User: Which surface of the target does this antibody Fv cover? The target is a RelE/ParE family toxin from a type II toxin-antitoxin system of Streptomycetaceae.

Target sequence: MTLTLIWAPRATRQFGTLRQADHPGAKGCAAAVRCLVDEPAPPDAVPIGGSGYYRLHVGEWRAMYRLIEAEGALHVLTVGRVRG

Starting Fv: VH: QVQLVQSGAEVKKPGSSVKVSCKASGGTFDDYIDGWVRQAPGQGLEWVGSVLPVRDATNYARKFQGRVTITADKSSNIAYMELTSLRFEDTAVYYCAREPYKKPTPRSFSGPSNMQVWGQGTTVTVSS VL: QSALTQPPSASGSPGQSVTISCTGTYNDDEDDIPVSWYQQHAGKVPKLMIFEVSKRASGVPDRFSGSKSGNTASLTVSGLQAEDEADYYCSSLDPDLEGIVFGGGTKLTVL

Predicted starting complex, target first:
């Protein structure tokens, strides 16, 4: 079984909005998120307590995701950008 | 079986720092996440942050970002939470909690653990 | 702003069922945001009761059940017993990507 990547509607809207302000960063973030299906806990991902949720860091971008065993899926729940 | 024993109560002045320790005894998980939660007198629970010691990966609540440092020494099975620039509202009981962690792979991952162990709590009183 | 709202108190008589609500979770058709429930007796440490909305933690009796509909999660305690008198907290993800948030707590009284 391979992991299915699913973007929640909230994350999709957030990504679209933030991409308008940072197209190159959005491409990098999307690429890093796609790589999660092959490596769901990369060094750039931090677990959020023991909740089963992770925060992926890609430059100024952050993506929160979870793995759902019953679905064989990785869900991207929210994305955001840190401010300097 | 696994027990978490925290350091003793502390009385601190405003502007100072406190470092609370949390030691596992009676056995340990192979890999684990250490979490920290506090509770002010008569108030509810408030998440402070966590660490995954095997990767030294931390996550802090926004409210504490810049004032908290959570560390762990996996070899001694001790986790620490240090809070700086103490204020009167930091008066609380600080709990450590631990749960097993298994690194997910595309073919092998599980949901959150159905086990969780809590320390007895450490009372920190900020008083002049 | 990411506060989870719980009623400050709830009560029931022995043998009855009581439901405690937790409002402020995400309401997203394709997104199942986890909710956990913790029990805390007076003077004691918190104990995980429910995780992932409806799964019971190890050793928790099946009279404790969890559910979620829309942005509201619920903890139901059936067959209410005296030892169920405690404070109950929900927790979930902070929508600002900064971690975990707890509800304000509900004091359950067994009459």

Advisor: The heavy chain (HC) covers the target's loop-rich stretch from Pro40 to Tyr54, while the light chain (LC) reaches the strand residues Met64 and Arg66 and the helix bearing Arg10. All structures and binding effects here are computed, not measured. Numbering is sequential along each chain, and binder residues always carry HC or LC. Each candidate is compared with the parent, the best design so far.

User: What does HC M115E do?

Advisor: It is predicted to be helpful, and this candidate becomes the parent. Neither side chain keeps a steady contact with the target, so the effect is probably indirect. Elsewhere, HC Tyr101 gains a hydrogen bond to target Tyr54 and LC Asp32 to target His75, while HC Glu99 loses its bond to the target Gly50 backbone.

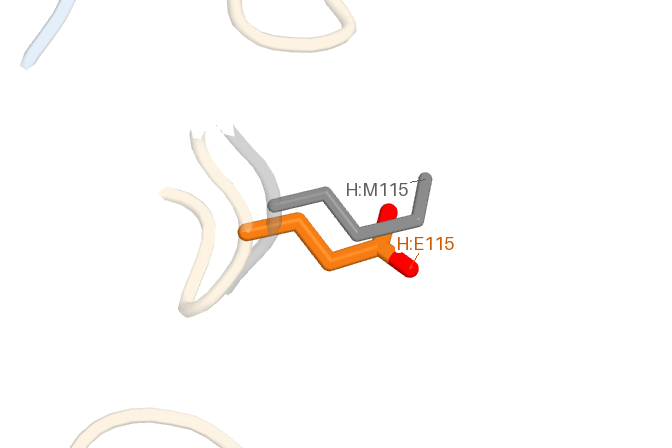
HC M115E, old side chain gray and new orange, with no target residue (otherwise blue) near enough to draw. Only one of the repeated predictions is pictured each time, with dashes for its possible hydrogen bonds; only those that persist from model to model count as bonds in the text.

User: And HC E99S, T105W, P106A and P112Y together?

Advisor: The set is predicted to be very harmful. HC Trp105 settles against target Pro40 and Ala41, but HC Ser99 lets go of target Gly50, and HC Ala106 loses the proline's contact with target Asp38 and Pro40. Added aromatic bulk apparently fails to compensate, though no single mutation can be blamed.

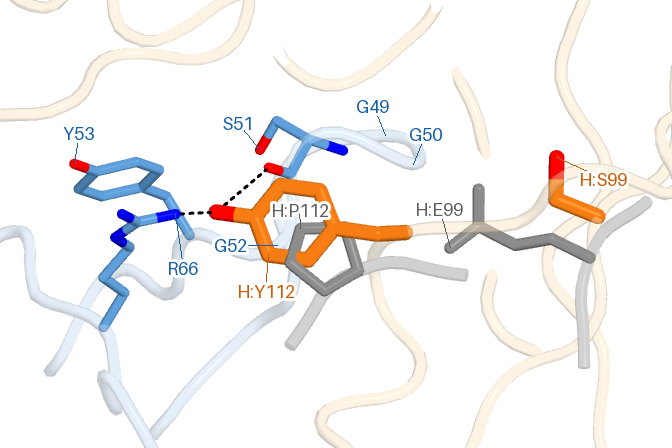
HC P112Y and E99S beside target Gly49 to Tyr53 and Arg66.

User: What about HC Y101L with LC I100V?

Advisor: This pair is predicted to be severely harmful. In the parent, HC Tyr101 hydrogen-bonds to target Tyr54, which a leucine side chain cannot do, and LC Ile100 rests on target Gly49. The candidate cannot be placed reliably on the target, so its new contacts are unknown.

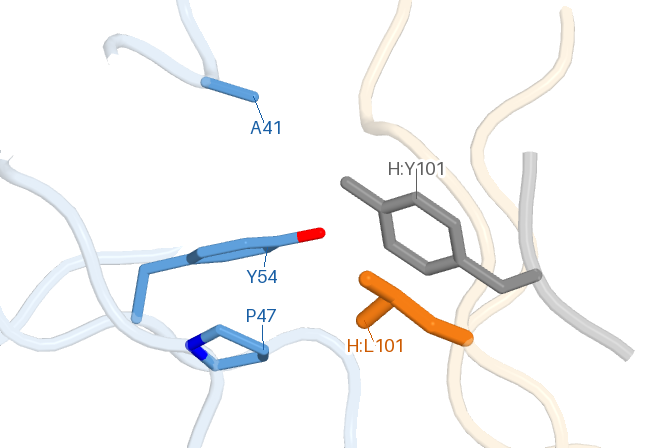
HC Y101L with target Ala41, Pro47 and Tyr54.

User: How do HC R55I, P104F and S110R fare with LC D32Y?

Advisor: They are predicted to be very harmful, leaving no trustworthy binding arrangement. They remove HC Arg55, which bonds to the target backbone, HC Pro104, which fits against a nonpolar patch, and LC Asp32, which pairs with target Arg66. HC Ser110 only grazes target Glu69. The individual effects cannot be separated.

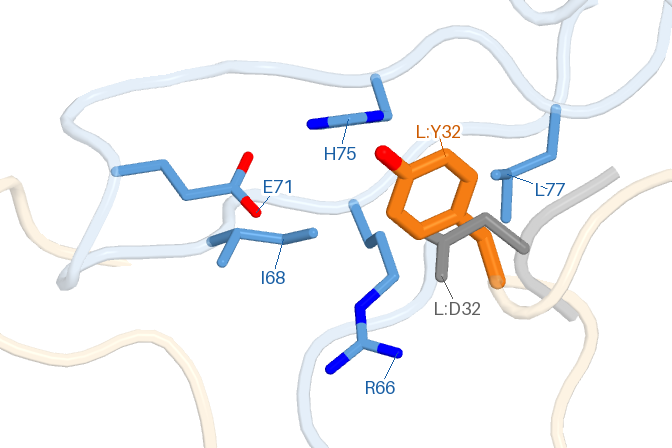
LC D32Y near target Arg66, Glu71 and His75.

User: What happens with LC I100V alone?

Advisor: It is predicted to be harmless, with no real gain, so the parent stays. The shorter valine draws back from target Gly49, and LC Glu98 loses its salt bridge to target Arg55. This tolerance points to HC Y101L as the likely trouble in the earlier pair.

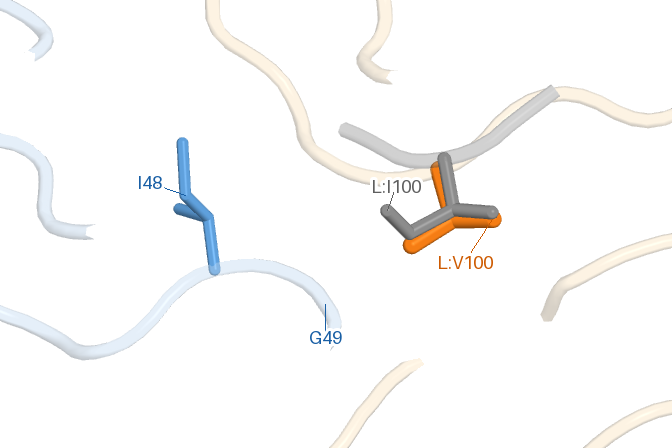
LC I100V beside target Ile48 and Gly49.

User: And HC Y101T plus G111D?

Advisor: The combination is predicted to be strongly harmful, and its placement is uncertain. Threonine probably lacks the reach to meet target Tyr54 as the tyrosine does. The aspartate may also contribute, bringing negative charge to where the glycine brushes target Leu67 and Glu69.

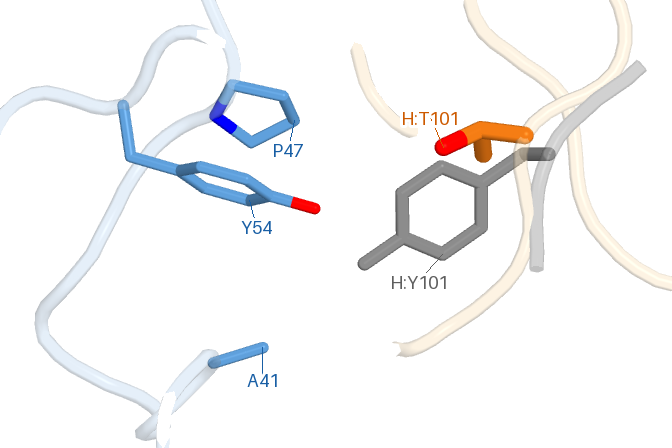
HC Y101T with target Ala41, Pro47 and Tyr54.

User: What does HC P104S do?

Advisor: By itself it is predicted to be very harmful. The proline nestles among target Pro40, Ala41, Tyr54 and Leu67, and with serine no dependable complex emerges. A small polar side chain probably suits this largely nonpolar patch poorly.

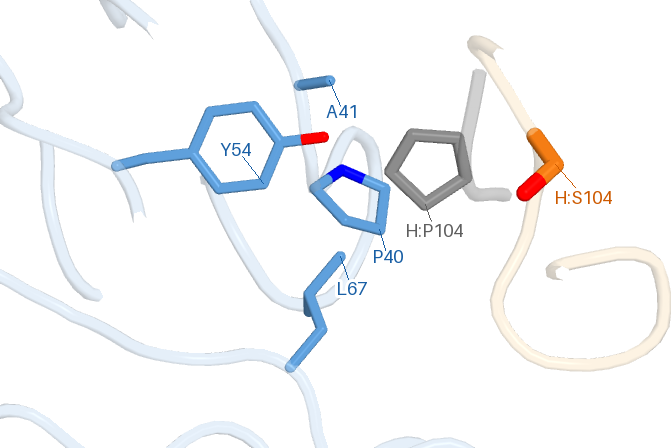
HC P104S among target Pro40, Ala41, Tyr54 and Leu67.

User: How about LC Y26Q?

Advisor: This mutation is predicted to be harmless but no improvement, and is not kept. The tyrosine lies against target Arg10, whereas glutamine hardly reaches it, suggesting that this contact contributes little.

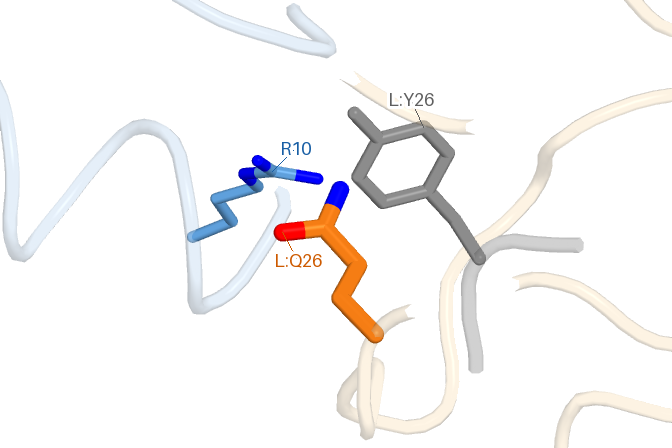
LC Y26Q near target Arg10, with the old binder overlaid on the new pose.

User: And LC I33L?

Advisor: It is predicted to be harmless, leaving the parent in place. Isoleucine touches target Leu77 while leucine finds no lasting partner, so that hydrophobic contact seems dispensable here.

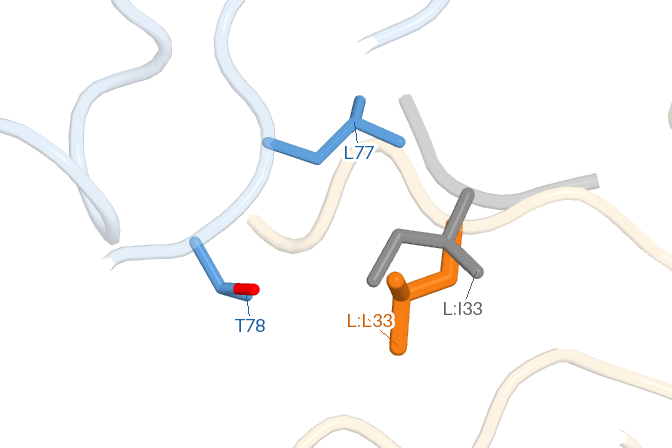
LC I33L beside target Leu77 and Thr78.

User: What comes of LC P34Y with G99A?

Advisor: Together they are predicted to be helpful, and both carry forward. Where the proline leans on target Tyr53, LC Tyr34 bonds to it through its own backbone and lies against target Arg66. LC Ala99, like the glycine, only skims target Ile48. HC Ser50 and HC Asn59 gain hydrogen bonds to the target backbone at Gly49 and Pro47, so better seating of that stretch may explain the benefit.

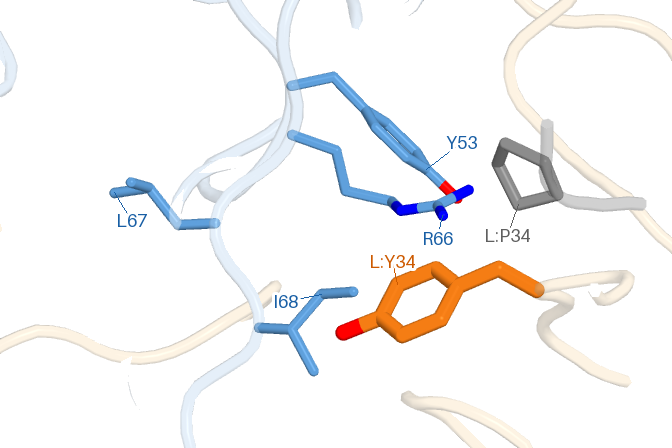
LC P34Y with target Tyr53 and Arg66 to Ile68.

User: What about HC A57G and P112S with LC V53T and I100V?

Advisor: This candidate is predicted to be helpful and becomes the parent. HC Gly57 eases off target Val46, and HC Ser112 gives up target Ser51, which LC Val100 now contacts instead of Gly49 and Tyr53. LC position 53 has no steady contact either way. Smaller side chains may let the target loop settle, but the contacts offer no clear explanation.

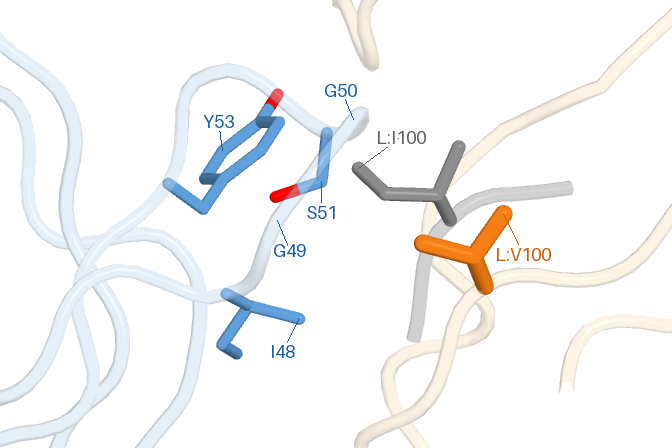
LC I100V beside target Ile48 to Ser51 and Tyr53.

User: How does LC P95H fare?

Advisor: It is predicted to be harmful and is dropped. The proline's packing against target Arg10 gives way to a hydrogen bond from the histidine's backbone. Meanwhile, LC Asp32 loses its salt bridge to target Arg66 and LC Leu93 leaves target Met64, losses that may outweigh the new contacts.

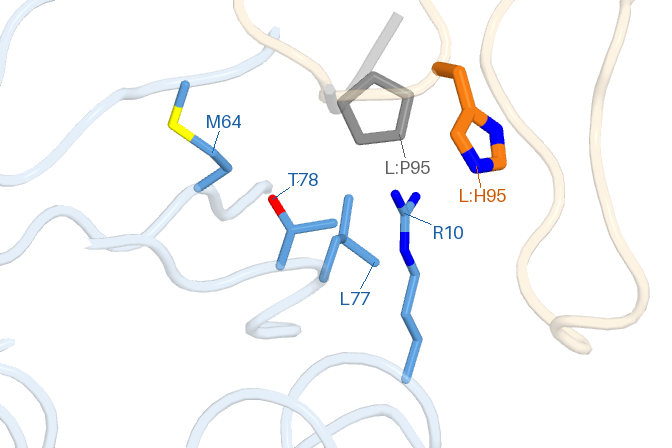
LC P95H with target Arg10, Met64, Leu77 and Thr78.

User: And HC I33P and S112D with LC L93V and V100I?

Advisor: The group is predicted to be very harmful. HC Pro33 loses the isoleucine's hold on target Pro47, HC Asp112 finds no partner, and LC Val93 no longer reaches target Ser51. LC Ile100 spreads onto target Ile48 and Gly49, but apparently cannot offset these changes and the lost salt bridge between LC Asp32 and target Arg66.

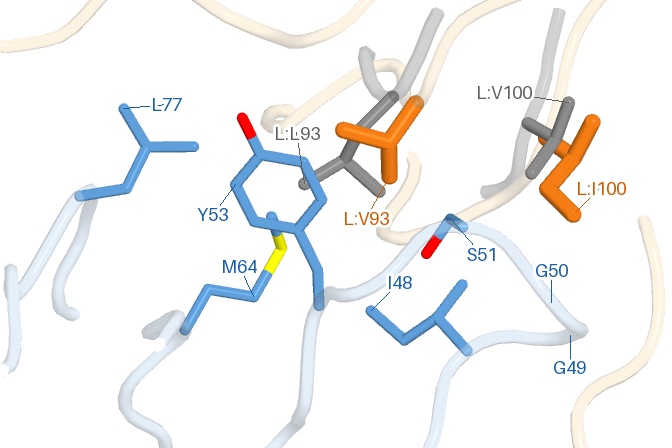
LC L93V and V100I near target Ile48, Ser51, Tyr53 and Met64.

User: What do LC E30L, D31Y, Y34Q and P95Q do?

Advisor: They are predicted to be harmful overall. LC Leu30 shifts from target Pro9 to Arg10, and LC Tyr31 from target Arg10 to Ala8 and Leu77. LC Gln34 keeps the backbone bond to target Tyr53 but loses the packing, and LC Gln95 trades packing on target Arg10 for a backbone bond. Removing acids near that arginine is one possible cost.

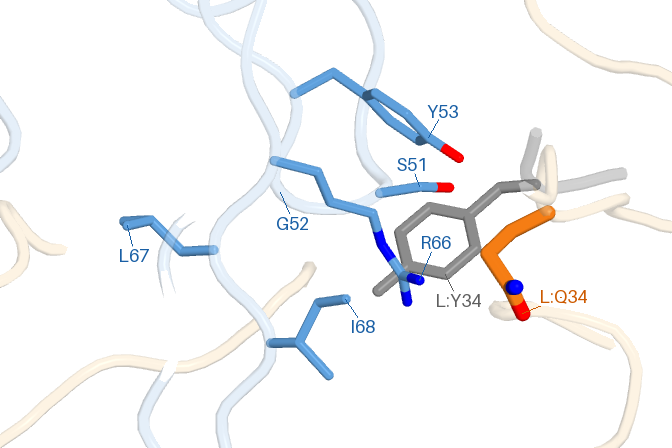
LC Y34Q with target Ser51 to Tyr53 and Arg66.

User: How about HC P104I with LC Y34P?

Advisor: The pair is predicted to be harmless, roughly matching the parent, which stays. HC Ile104 covers the same target patch as proline, consistent with a need for nonpolar contact there. LC Pro34 stays against target Tyr53 and Arg66 but loses the backbone hydrogen bond.

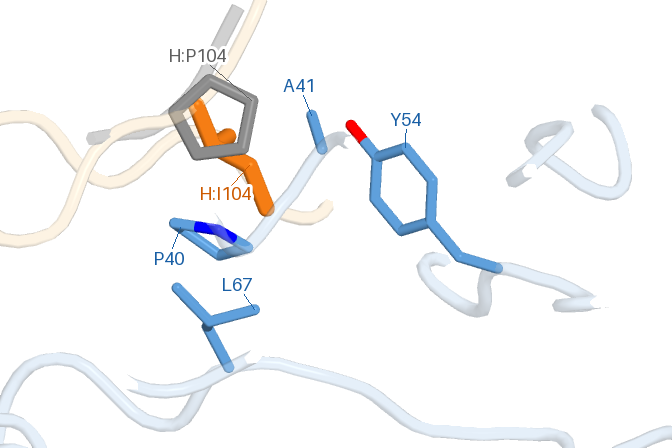
HC P104I among target Pro40, Ala41, Tyr54 and Leu67.

User: And LC Y34P alone?

Advisor: This reversion is predicted to be helpful and is kept. Proline again contacts target Tyr53 and Arg66 without the backbone bond, and HC Arg55 gains a bond to the target Ala45 backbone. The contacts do not clearly explain why proline is preferred in this parent. The result does suggest that HC P104I cancels the benefit in the previous candidate.

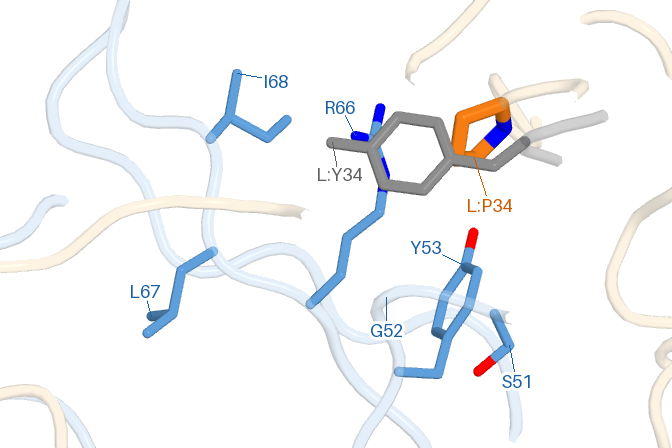
LC Y34P with target Ser51 to Tyr53 and Arg66.

User: What does LC E98Y do?

Advisor: It is predicted to be strongly harmful. The glutamate forms salt bridges with target Arg55 and Arg62, and its backbone also bonds to the former. Tyrosine lies against both, plus target Ile48 and Met64, but loses those polar links. Broader packing seems a poor substitute for complementary charge.

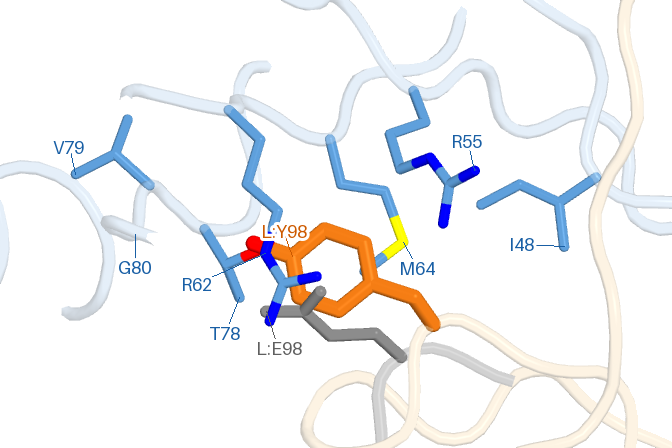
LC E98Y with target Ile48, Arg55, Arg62 and Met64.

User: And HC S50Y, R55M, N59K and P106F?

Advisor: These mutations are predicted to be very harmful. HC Met55 lacks the arginine's bonds to the target backbone, and HC Lys59 replaces a hydrogen bond to target Arg55 with a nearby like charge. HC Tyr50 bonds to target Pro47 instead of Gly49, and HC Phe106 leaves target Asp38 and Pro40 for Met1. Lost hydrogen bonds and repulsion are plausible causes.

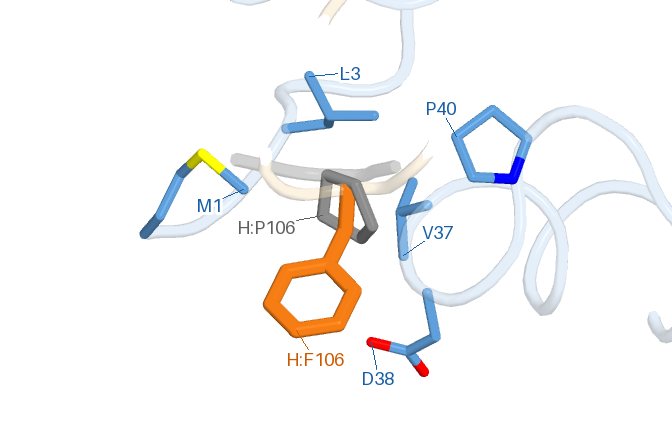
HC P106F near target Met1, Asp38 and Pro40.

User: Which design is best overall, and what does this target want?

Advisor: The best is the parent produced by LC Y34P, with a confidently modelled interface and a large predicted improvement over the start. It carries HC A57G, P112S and M115E, and LC V53T, G99A and I100V.

Final Fv: VH: QVQLVQSGAEVKKPGSSVKVSCKASGGTFDDYIDGWVRQAPGQGLEWVGSVLPVRDGTNYARKFQGRVTITADKSSNIAYMELTSLRFEDTAVYYCAREPYKKPTPRSFSGSSNEQVWGQGTTVTVSS VL: QSALTQPPSASGSPGQSVTISCTGTYNDDEDDIPVSWYQQHAGKVPKLMIFETSKRASGVPDRFSGSKSGNTASLTVSGLQAEDEADYYCSSLDPDLEAVVFGGGTKLTVL

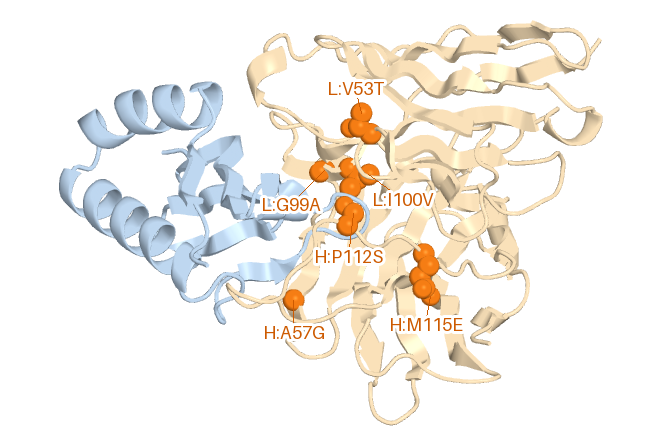
The final complex, with the target pale blue, the binder pale orange and side chains differing from the start as orange spheres.

The predictions favor a nonpolar residue at HC 104, preferably proline, against target Pro40, Ala41, Tyr54 and Leu67, and an acid at LC 98 facing target Arg55 and Arg62. They also favor HC Tyr101 beside target Tyr54 and, in the final setting, LC Pro34 against target Tyr53 and Arg66.

Less directly, they support hydrogen-bonding side chains at HC 50, 55 and 59 along the target backbone, nonpolar packing from HC Ile33 and HC Pro106, and LC acids near target Arg10 and Arg66. They argue against serine at HC 104, shortening HC Tyr101, histidine at LC 95, positive charge beside target Arg55, and trading salt bridges for aromatic bulk.